# Designing an antibody Fv against a CRM domain protein

A loop tyrosine, ringed by antibody side chains, marks this site on a CRM domain-containing protein from Sulfolobaceae.

Target: MYSQEIKDLIKKTRAERADIRIGKYGVTEGMINEIKRRLNEHKVVKVKIGIKEIDDRKEFAKRVAEMVGAKLIEVRGYTFILAKIDSDR

Starting Fv: VH: EVQLVESGGGLVQPGRSLRLSCTASGFAFSKYSISWVRQAPGKGLEWVAEIRYNLLSTHTEYAESVKGRFTISRDDSKSIVYLQMNSLRTEDTALYYCTRIDIPFDPPLGYDIHYMGVWGKGTTVTVSS VL: DIQMTQSPSSVSASVGDRVTITCRASQSVDNELNWYQQKPGKAPKLLIYAASNLQSGVPSRFSGSGSGTDFTLTISSLQPEDFASYFCQQDESYVDTFGGGTKVEME

Predicted structure:
Amino acid sequence: MYSQEIKDLIKKTRAERADIRIGKYGVTEGMINEIKRRLNEHKVVKVKIGIKEIDDRKEFAKRVAEMVGAKLIEVRGYTFILAKIDSDR
Amino acid sequence: EVQLVESGGGLVQPGRSLRLSCTASGFAFSKYSISWVRQAPGKGLEWVAEIRYNLLSTHTEYAESVKGRFTISRDDSKSIVYLQMNSLRTEDTALYYCTRIDIPFDPPLGYDIHYMGVWGKGTTVTVSS
Amino acid sequence: DIQMTQSPSSVSASVGDRVTITCRASQSVDNELNWYQQKPGKAPKLLIYAASNLQSGVPSRFSGSGSGTDFTLTISSLQPEDFASYFCQQDESYVDTFGGGTKVEME
């Protein structure tokens, strides 16, 4: 699955504030590009859903993960964690 | 040159309908959220309605004062946003602007910035008996 | 809806004066507050976004500050072209609201 380094980053990220917030305008090209950049640089990104009227937060997070080419690690309330896909898998 | 041009304003009686158009040029219209903002004579600005675009969906939002009476829609093939205004009231009398919402991402802040970056000149709606 | 209380409603000032305009939100909008300038007969124009960031092409005599519920627009040395109306706008919520406006007039 993931190296111990990535597993440790996920554990650390779970306890921290979100790196990126998706606001009322939702998923924009600029946001997708920044998530990709942070995944390449940091391997793990925590995203906050700042949209109040989301019916299915898990489906929303899954769609974002697909758009950035990342693994959806977890959805907790209005946050989700993405990890860079480990090509060894 | 980025432009928004409103049209369709006029004098109408209370209870009647009017459709405003906002014609866009000079940018990739289908990728932008568009809002209507009105200004009654001698008064401030009031947000009316917005049609939001993002990569996942399109949504509409309305001010409470117009909900149920106004409908915003878009025709991307013509680069036009419409505001259908039904059951017009005298308090709907205003200059109606369309605006383009600019949404640059701000890496230091970690989220997108949003503001009304482009405005048309407006079209006047007068509701009077 | 988030109510925006803007003050003063008008101010008389002379070229070179320092002008301060305030907005108070009925609940926190974090830093999601914009300032617009409107000259007579013209559409509004963005001055400041996200409370304190100057839009490209806006003179540095304009500045914004604040977060949460209390925000300020300052013109450090008023110029002839700055006589206009100014509006704050919160964009934190899905329903935007503007302040009532401040008209800056020549004394």
């Amino acid at each position: 699955m993931y190296s111990q380094e990535i597993k440790d980053l996920i554990k650390k990220t779970r306890a921290e504030r979100a790196d990126i917030r998706i606001g009322k305008y939702g998923v924009t090209e600029g946001m997708i590009n920044e998530i990709k950049r942070r995944l390449n640089e940091h391997k793990v990104v925590k995203v906050k859903i700042g949209i109040k009227e989301i019916d299915d937060r898990k489906e929303f997070a899954k769609r974002v993960a697909e758009m950035v080419g990342a693994k959806l690690i977890e959805v907790r309330g209005y946050t989700f964690i993405l990890a860079k896909i480990d090509s060894d898998r | 040159e980025v432009q928004l041009v409103e049209s369709g304003g006029g004098l109408v009686q209370p209870g009647r309908s009017l459709r405003l158009s906002c014609t866009a040029s000079g940018f990739a219209f289908s990728k932008y959220s568009i809002s209507w903002v009105r200004q009654a004579p001698g008064k401030g600005l009031e947000w009316v309605a917005e049609i939001r675009y993002n990569l996942l969906s399109t949504h509409t939002e309305y001010a409470e004062s117009v909900k149920g009476r106004f409908t915003i829609s878009r025709d991307d093939s013509k680069s036009i946003v419409y505001l259908q205004m039904n059951s017009l009231r005298t308090e709907d009398t205003a200059l109606y602007y369309c605006t383009r919402i600019d949404i640059p991402f701000d890496p230091p802040l970690g989220y997108d910035i949003h503001y009304m970056g482009v405005w048309g000149k407006g079209t006047t709606v007068t509701v009077s008996s | 809806d988030i109510q925006m209380t803007q003050s003063p409603s008008s101010v008389s000032a002379s070229v070179g004066d320092r002008v301060t305009i305030t907005c108070r939100a009925s609940q926190s909008v974090d830093n999601e507050l914009n300032w617009y300038q409107q000259k007579p007969g013209k559409a509004p124009k963005l001055l400041i976004y996200a409370a304190s960031n100057l839009q490209s092409g806006v003179p540095s005599r304009f500045s914004g500050s604040g977060s949460g519920t209390d925000f300020t627009l300052t013109i450090s040395s008023l110029q002839p072209e700055d006589f206009a109306s100014y509006f704050c706008q919160q964009d934190e919520s899905y329903v935007d609201t503007f302040g009532g406006g401040t008209k800056v007039e020549m004394e």

All structures, and all verdicts on binding, are computed rather than measured. Binder residues carry H: (heavy) or L: (light), while target residues, such as that tyrosine, Y25, have no prefix. Numbering is sequential along each chain. Each trial mutates the incumbent, the best design so far, which stays unless beaten.

## H:E50Y + H:R52E + H:N54G

Problem: In CDR-H2, H:E50 hydrogen-bonds to Y25, H:R52 touches it near K24, and H:N54 bonds to its backbone. Do these mutations help or harm predicted binding?

Solution: They harm it greatly. No reliable pose emerges, but losing both hydrogen-bonding side chains is a plausible cause.

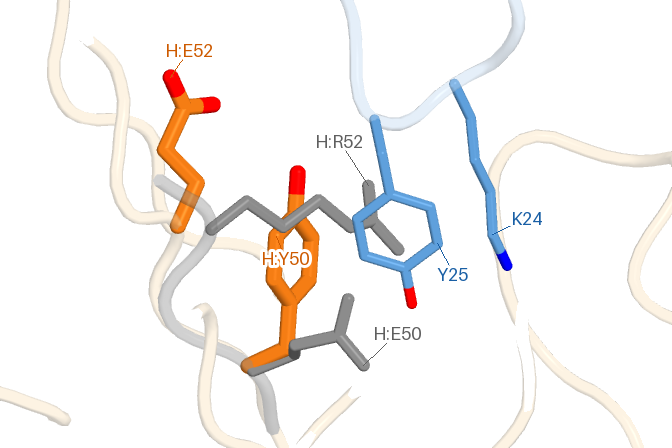
H:R52E and H:E50Y overlaid on the earlier pose near K24 and Y25, with old side chains gray, new ones orange and target residues blue. In every panel, a dashed line is a polar contact in that particular model; a bond that most other predictions lack is treated as absent in the text.

## H:R52L + H:L55Y

Problem: H:R52 lies against Y25, while nearby H:L55 pairs backbones with V27 and touches T28, E29 and M67. Is the variant likely to be stickier?

Solution: No, it is predicted to be far less sticky. Its placement is uncertain. Tyrosine may crowd the leucine's niche, though neither mutation is tested alone.

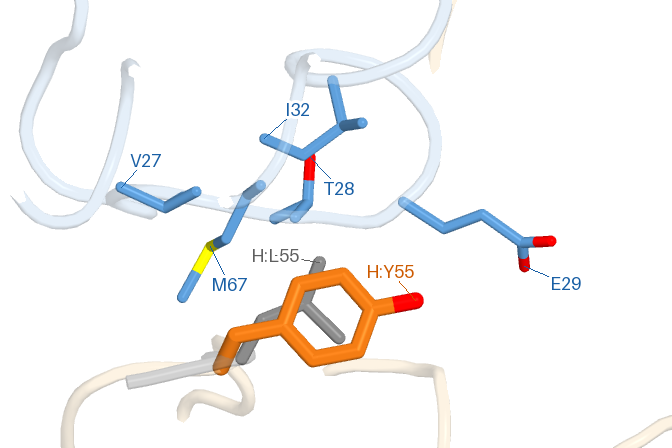
H:L55Y with V27, T28, E29 and M67.

## H:E50K + H:F105V + H:G110F

Problem: H:E50 bonds to Y25. In CDR-H3, H:F105 covers I20, G30, M31 and E34, and H:G110 pairs backbones with R21. Claim: the variant binds better. Agree or disagree?

Solution: Disagree; predicted binding is worse. H:K50 still bonds to Y25, but the pose shifts, H:V105 disengages, and H:F110 trades R21 for R17. Valine is probably too short for its patch.

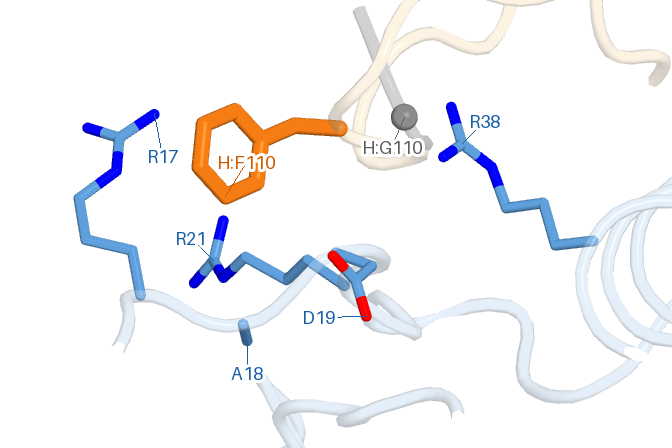
H:G110F with R17, D19, R21 and R38.

## H:R52I + H:L109R

Problem: H:R52 touches Y25 close to positively charged K24, and H:L109 in CDR-H3 has no lasting contact. Is this pair affinity-enhancing, reducing or neutral?

Solution: Enhancing, by prediction, and both mutations carry forward. H:I52 keeps the Y25 contact, probably while relieving charge repulsion. H:R109 stays unengaged, though its contribution cannot be excluded.

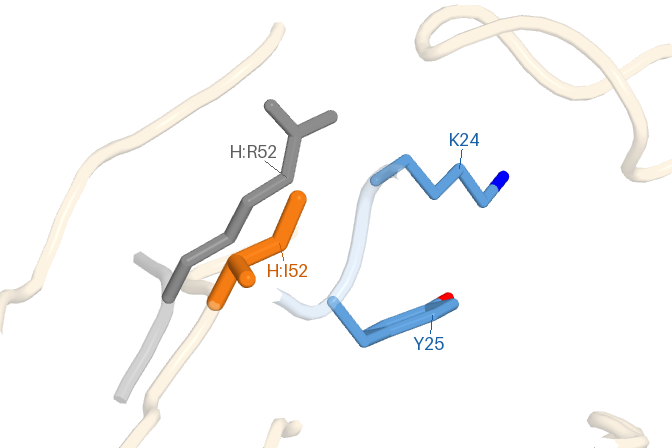
H:R52I with K24 and Y25.

## H:I101Y + H:Y111W

Problem: In CDR-H3, H:I101 rests against Y25 and H:Y111 against R21. Any binding penalty from enlarging them?

Solution: Yes, a predicted penalty. Both keep their partners, but H:S33 and H:E50 lose their packing against Y25, suggesting that added bulk distorts its pocket.

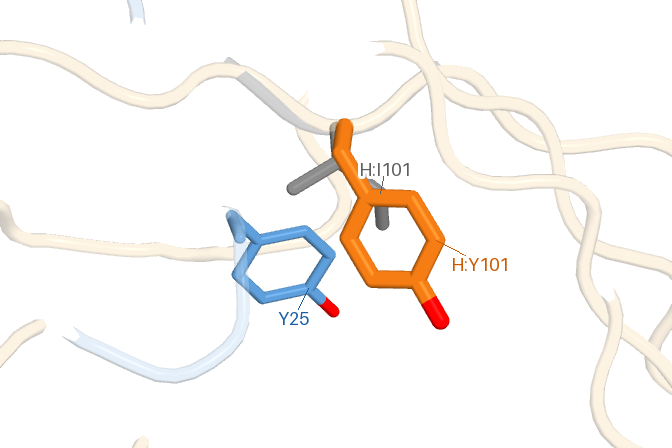
H:I101Y with Y25.

## H:S33P + L:S93P

Problem: H:S33 in CDR-H1 touches Y25, and the backbone of L:S93 in CDR-L3 bonds to K24. What do prolines do to affinity?

Solution: They sharply lower computed affinity. Those contacts survive and H:E50 gains a salt bridge to K24, but the H:K31–E29 bridge and H:N54–Y25 bond break. Proline's rigidity may displace neighbouring residues.

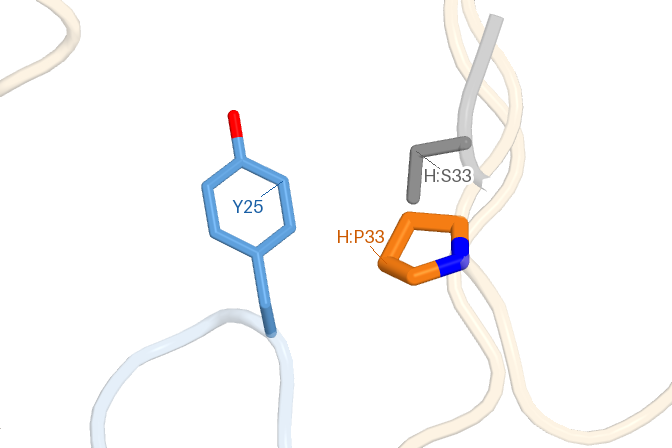
H:S33P with Y25.

## H:S33R + H:H59D + H:H114V

Problem: H:S33 and CDR-H3's H:H114 flank Y25, while CDR-H2's H:H59 grazes K24. Do the replacements help or harm?

Solution: They badly harm predicted binding. Arginine might overfill the Y25 pocket, but there is no dependable pose to check this against.

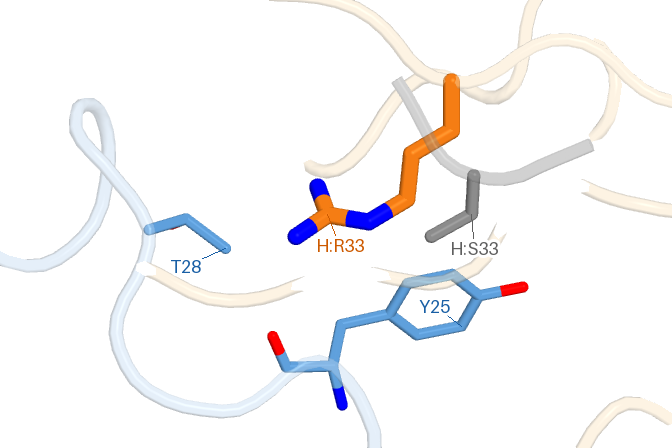
H:S33R with Y25 and T28.

## H:S33Y + H:E50F

Problem: Both positions line the Y25 pocket, where H:E50 supplies a hydrogen bond. Are aromatic rings likely to be stickier?

Solution: No, the model makes them less sticky. H:Y33 bonds to Y25's backbone, but H:N54 stops doing so, and H:F50 only brushes K24 and Y25. The rings seem to disrupt the existing polar network.

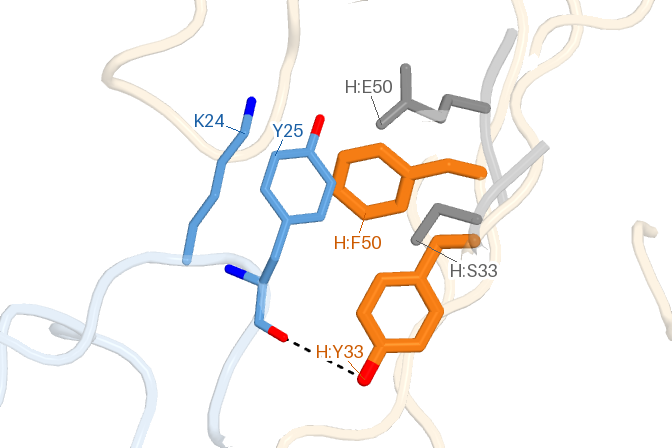
H:E50F and H:S33Y with K24 and Y25.

## H:I34M + H:N54T

Problem: H:I34 in CDR-H1 has no stable contact, whereas H:N54 bonds to Y25's backbone and touches G26 and V27. Claim: this pair improves binding. Agree?

Solution: Disagree; predicted binding is far worse. H:M34 stays unengaged and H:T54 merely touches Y25, while CDR-H3 contacts rearrange. The shorter threonine probably cannot reproduce asparagine's amide bond to the loop.

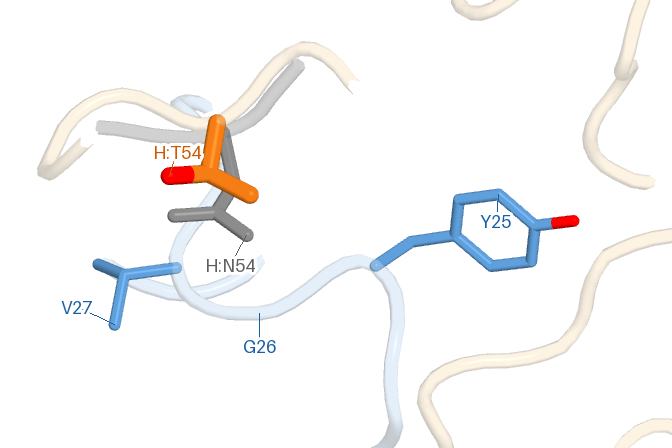
H:N54T with Y25, G26 and V27.

## H:I52V + H:I103F + H:G110F

Problem: H:I52 and CDR-H3's H:I103 touch Y25, and H:G110 pairs with R21. Is this set affinity-enhancing, reducing or neutral?

Solution: Strongly reducing, as computed. H:V52 and H:F110 keep those contacts, but H:F103 leaves Y25 and H:F105 loses I20, M31 and E34. The extra rings may reshape CDR-H3.

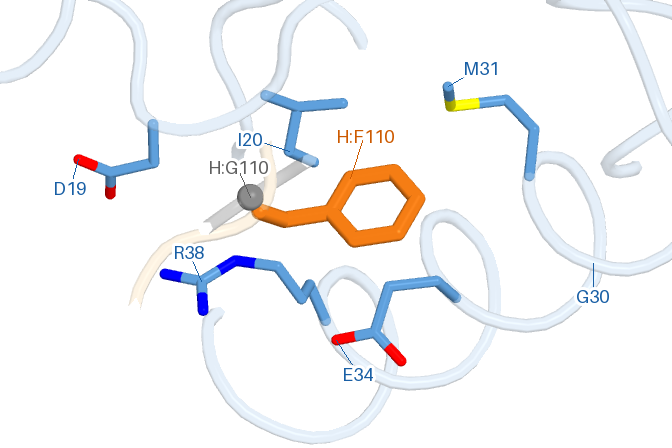
H:G110F with I20, M31, E34 and R38.

## H:K31Y + H:P107L

Problem: H:K31 in CDR-H1 forms a salt bridge with E29. H:P107 in CDR-H3 touches E34, and its backbone bonds to R38. Any binding penalty?

Solution: Yes, a large predicted one, with no trustworthy pose. Losing the charge pair, proline's loop constraint or both could be responsible.

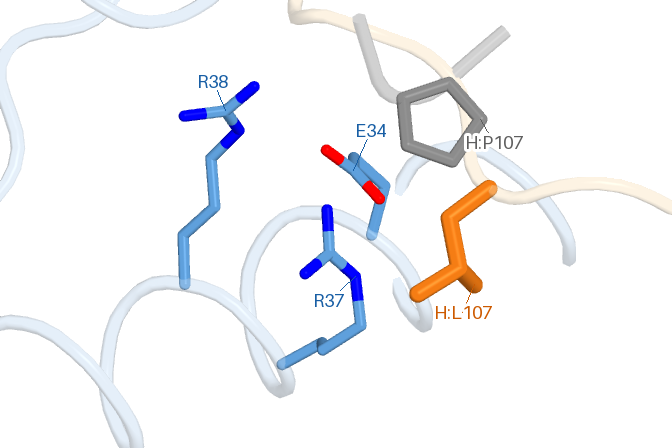
H:P107L with E34, R37 and R38.

## H:T58I + H:P104K + L:E32Y

Problem: H:T58 in CDR-H2 and H:P104 in CDR-H3 lack persistent contacts, and L:E32 in CDR-L1 now only skims R21. What happens to affinity?

Solution: Predicted affinity rises, and all three join the incumbent. L:Y32 hydrogen-bonds to R21, H:D112 bonds to T28, and H:H114 reaches K24. H:I58 and H:K104 stay unengaged but may adjust their loops, so the credit cannot be divided.

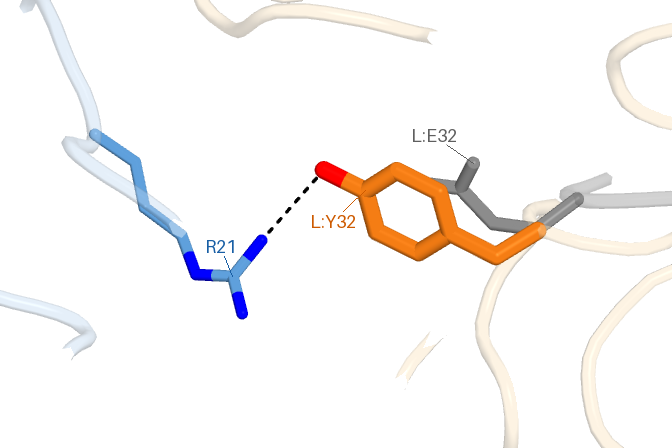
L:E32Y with R21.

## H:L56F + L:D30E + L:E92Y

Problem: H:L56 in CDR-H2 sits against V27, F60, R63 and M67. L:D30 (CDR-L1) grazes R21, and L:E92 (CDR-L3) grazes K24. Do the mutations help or harm?

Solution: Neither, really; predicted binding is about equal, and the incumbent stays. H:F56 adds V64, L:E30 forms a salt bridge with R21, and L:Y92 remains marginal. These added contacts leave the tie unexplained.

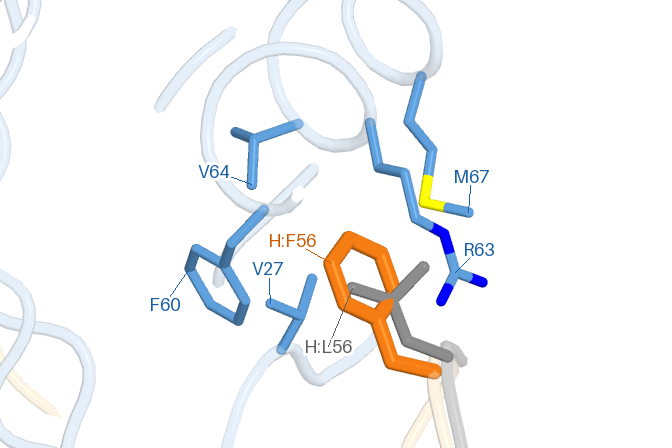
H:L56F with V27, F60, R63, V64 and M67.

## H:L56F + H:Y115W

Problem: H:L56 occupies that same largely hydrophobic patch, and H:Y115 in CDR-H3 has no regular contact. Is this pairing likely to be stickier?

Solution: Yes, it is predicted to be stickier, and both are kept. H:F56 again reaches V64, plausibly filling the patch better, while H:W115 stays unengaged. Given the previous tie, the accompanying mutations seem to matter.

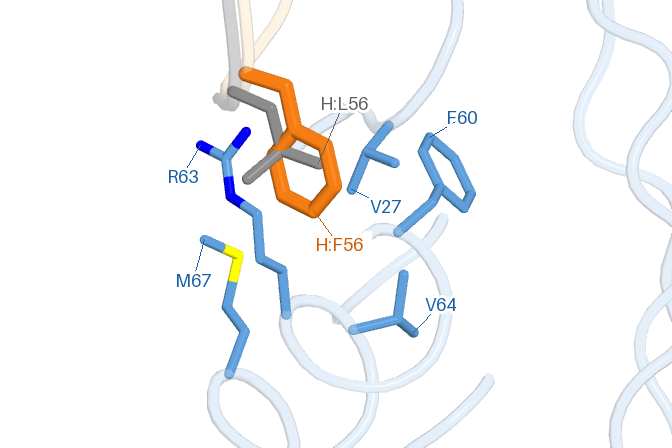
H:L56F with V27, F60, R63, V64 and M67.

## H:P107S + H:G110D + H:D112P

Problem: These CDR-H3 residues hydrogen-bond to R38, R21 and T28, respectively. Claim: the variant beats the incumbent. Agree?

Solution: Disagree; modelled binding is far worse. H:D110 retains R21, but H:S107 disengages and H:P112 exchanges the T28 bond for contact with M31. H:R109's backbone picks up R38, suggesting that relocating proline alters the loop's shape.

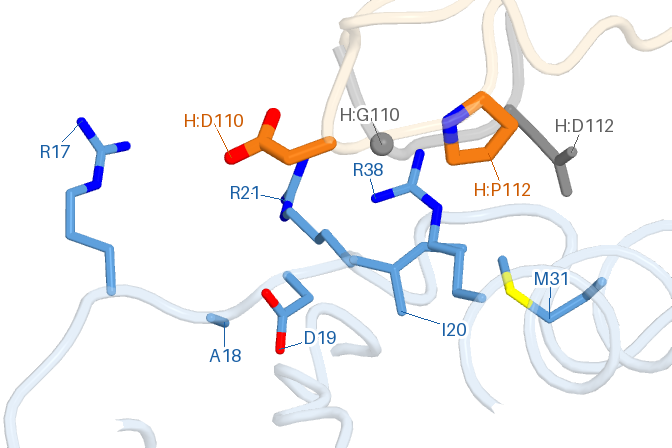
H:G110D and H:D112P with D19, R21, M31 and R38.

## H:I52R + H:F56L + H:F105Y

Problem: H:I52 touches Y25, H:F56 the patch around V64, and H:F105 touches I20, M31 and E34. Is this set affinity-enhancing, reducing or neutral?

Solution: Reducing, by prediction. H:R52 returns positive charge beside K24, H:L56 loses V64, and H:Y105 loses I20. The H:P107–R38 bond also goes, and each change may contribute.

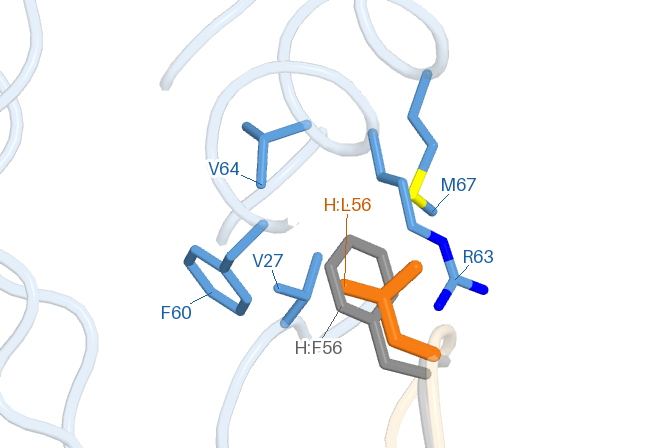
H:F56L with V27, F60, R63, V64 and M67.

## H:S33R + H:N54I + L:Y94Q

Problem: H:S33 touches Y25, H:N54 bonds to its backbone, and L:Y94 in CDR-L3 leans on K24. Any binding penalty?

Solution: Yes, a computed penalty. H:R33 bonds to Y25's backbone, H:I54 contacts G26 and I51, and L:Q94 scarcely reaches K24. H:L55 loses its V27 backbone pairing, suggesting that CDR-H2 slips.

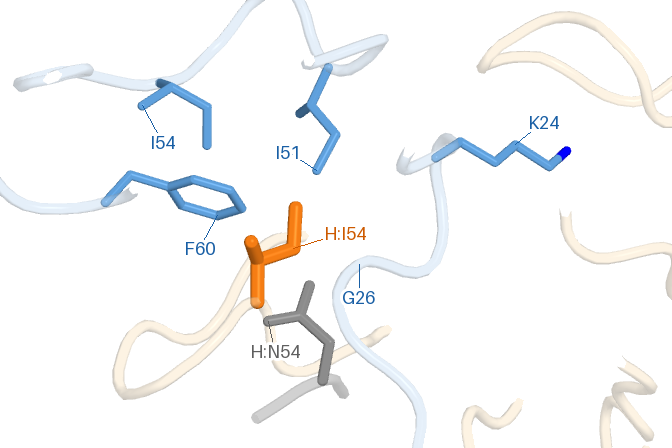
H:N54I with K24, G26, I51 and F60, the old binder overlaid on the new pose.

## H:F56Q + L:Y32W

Problem: H:F56 spans V27, F60, R63, V64 and M67, while L:Y32 now only brushes R21. What happens to affinity?

Solution: Predicted affinity falls. L:W32 rests against R21, but L:D30 loses the salt bridge it makes there in the incumbent. H:Q56 retains only M67, probably because a polar amide suits this greasy patch poorly.

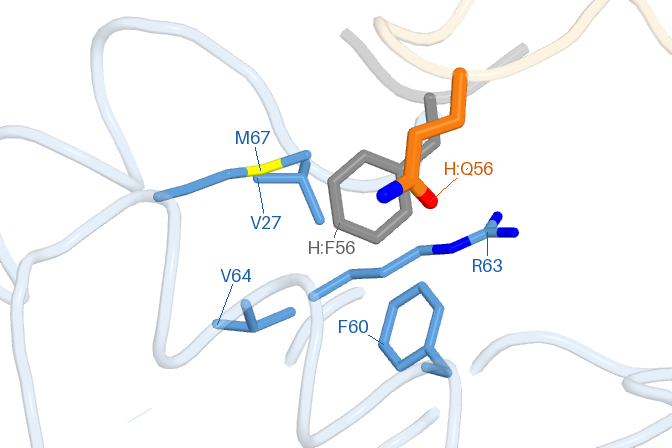
H:F56Q with V27, F60, R63, V64 and M67.

## What this target wants

The best design carries H:R52I + H:L56F + H:T58I + H:P104K + H:L109R + H:Y115W + L:E32Y. It is predicted to bind far better than the start, through a confidently modelled interface.

Final Fv: VH: EVQLVESGGGLVQPGRSLRLSCTASGFAFSKYSISWVRQAPGKGLEWVAEIIYNLFSIHTEYAESVKGRFTISRDDSKSIVYLQMNSLRTEDTALYYCTRIDIKFDPPRGYDIHWMGVWGKGTTVTVSS VL: DIQMTQSPSSVSASVGDRVTITCRASQSVDNYLNWYQQKPGKAPKLLIYAASNLQSGVPSRFSGSGSGTDFTLTISSLQPEDFASYFCQQDESYVDTFGGGTKVEME

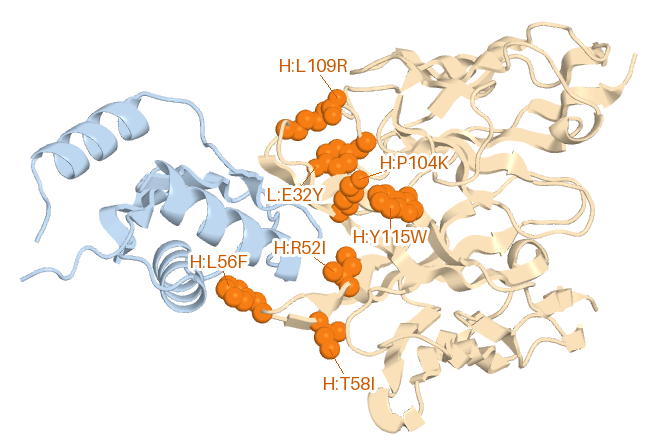
The final complex, with the target pale blue, the binder pale orange and mutated side chains as orange spheres.

The predictions favor a snug pocket for Y25: small H:S33, aliphatic H:I52, H:I101 and H:I103, the ring of H:H114, and hydrogen bonds from H:E50 and H:N54. They favor hydrophobic side chains on either flank, with H:L55 and H:F56 near V27 and M67, and H:F105 over I20 and M31.

Charges are best matched, as in H:K31–E29, L:D96–K24 and L:D30–R21, and the backbone bonds from H:L55, H:P107 and H:G110 are best preserved.

Because mutations come in groups, single-position preferences remain inferences. On that footing, the predictions disfavor positive charge beside K24, extra bulk around Y25, polar replacements on the hydrophobic patches, and adding or removing prolines at contact positions.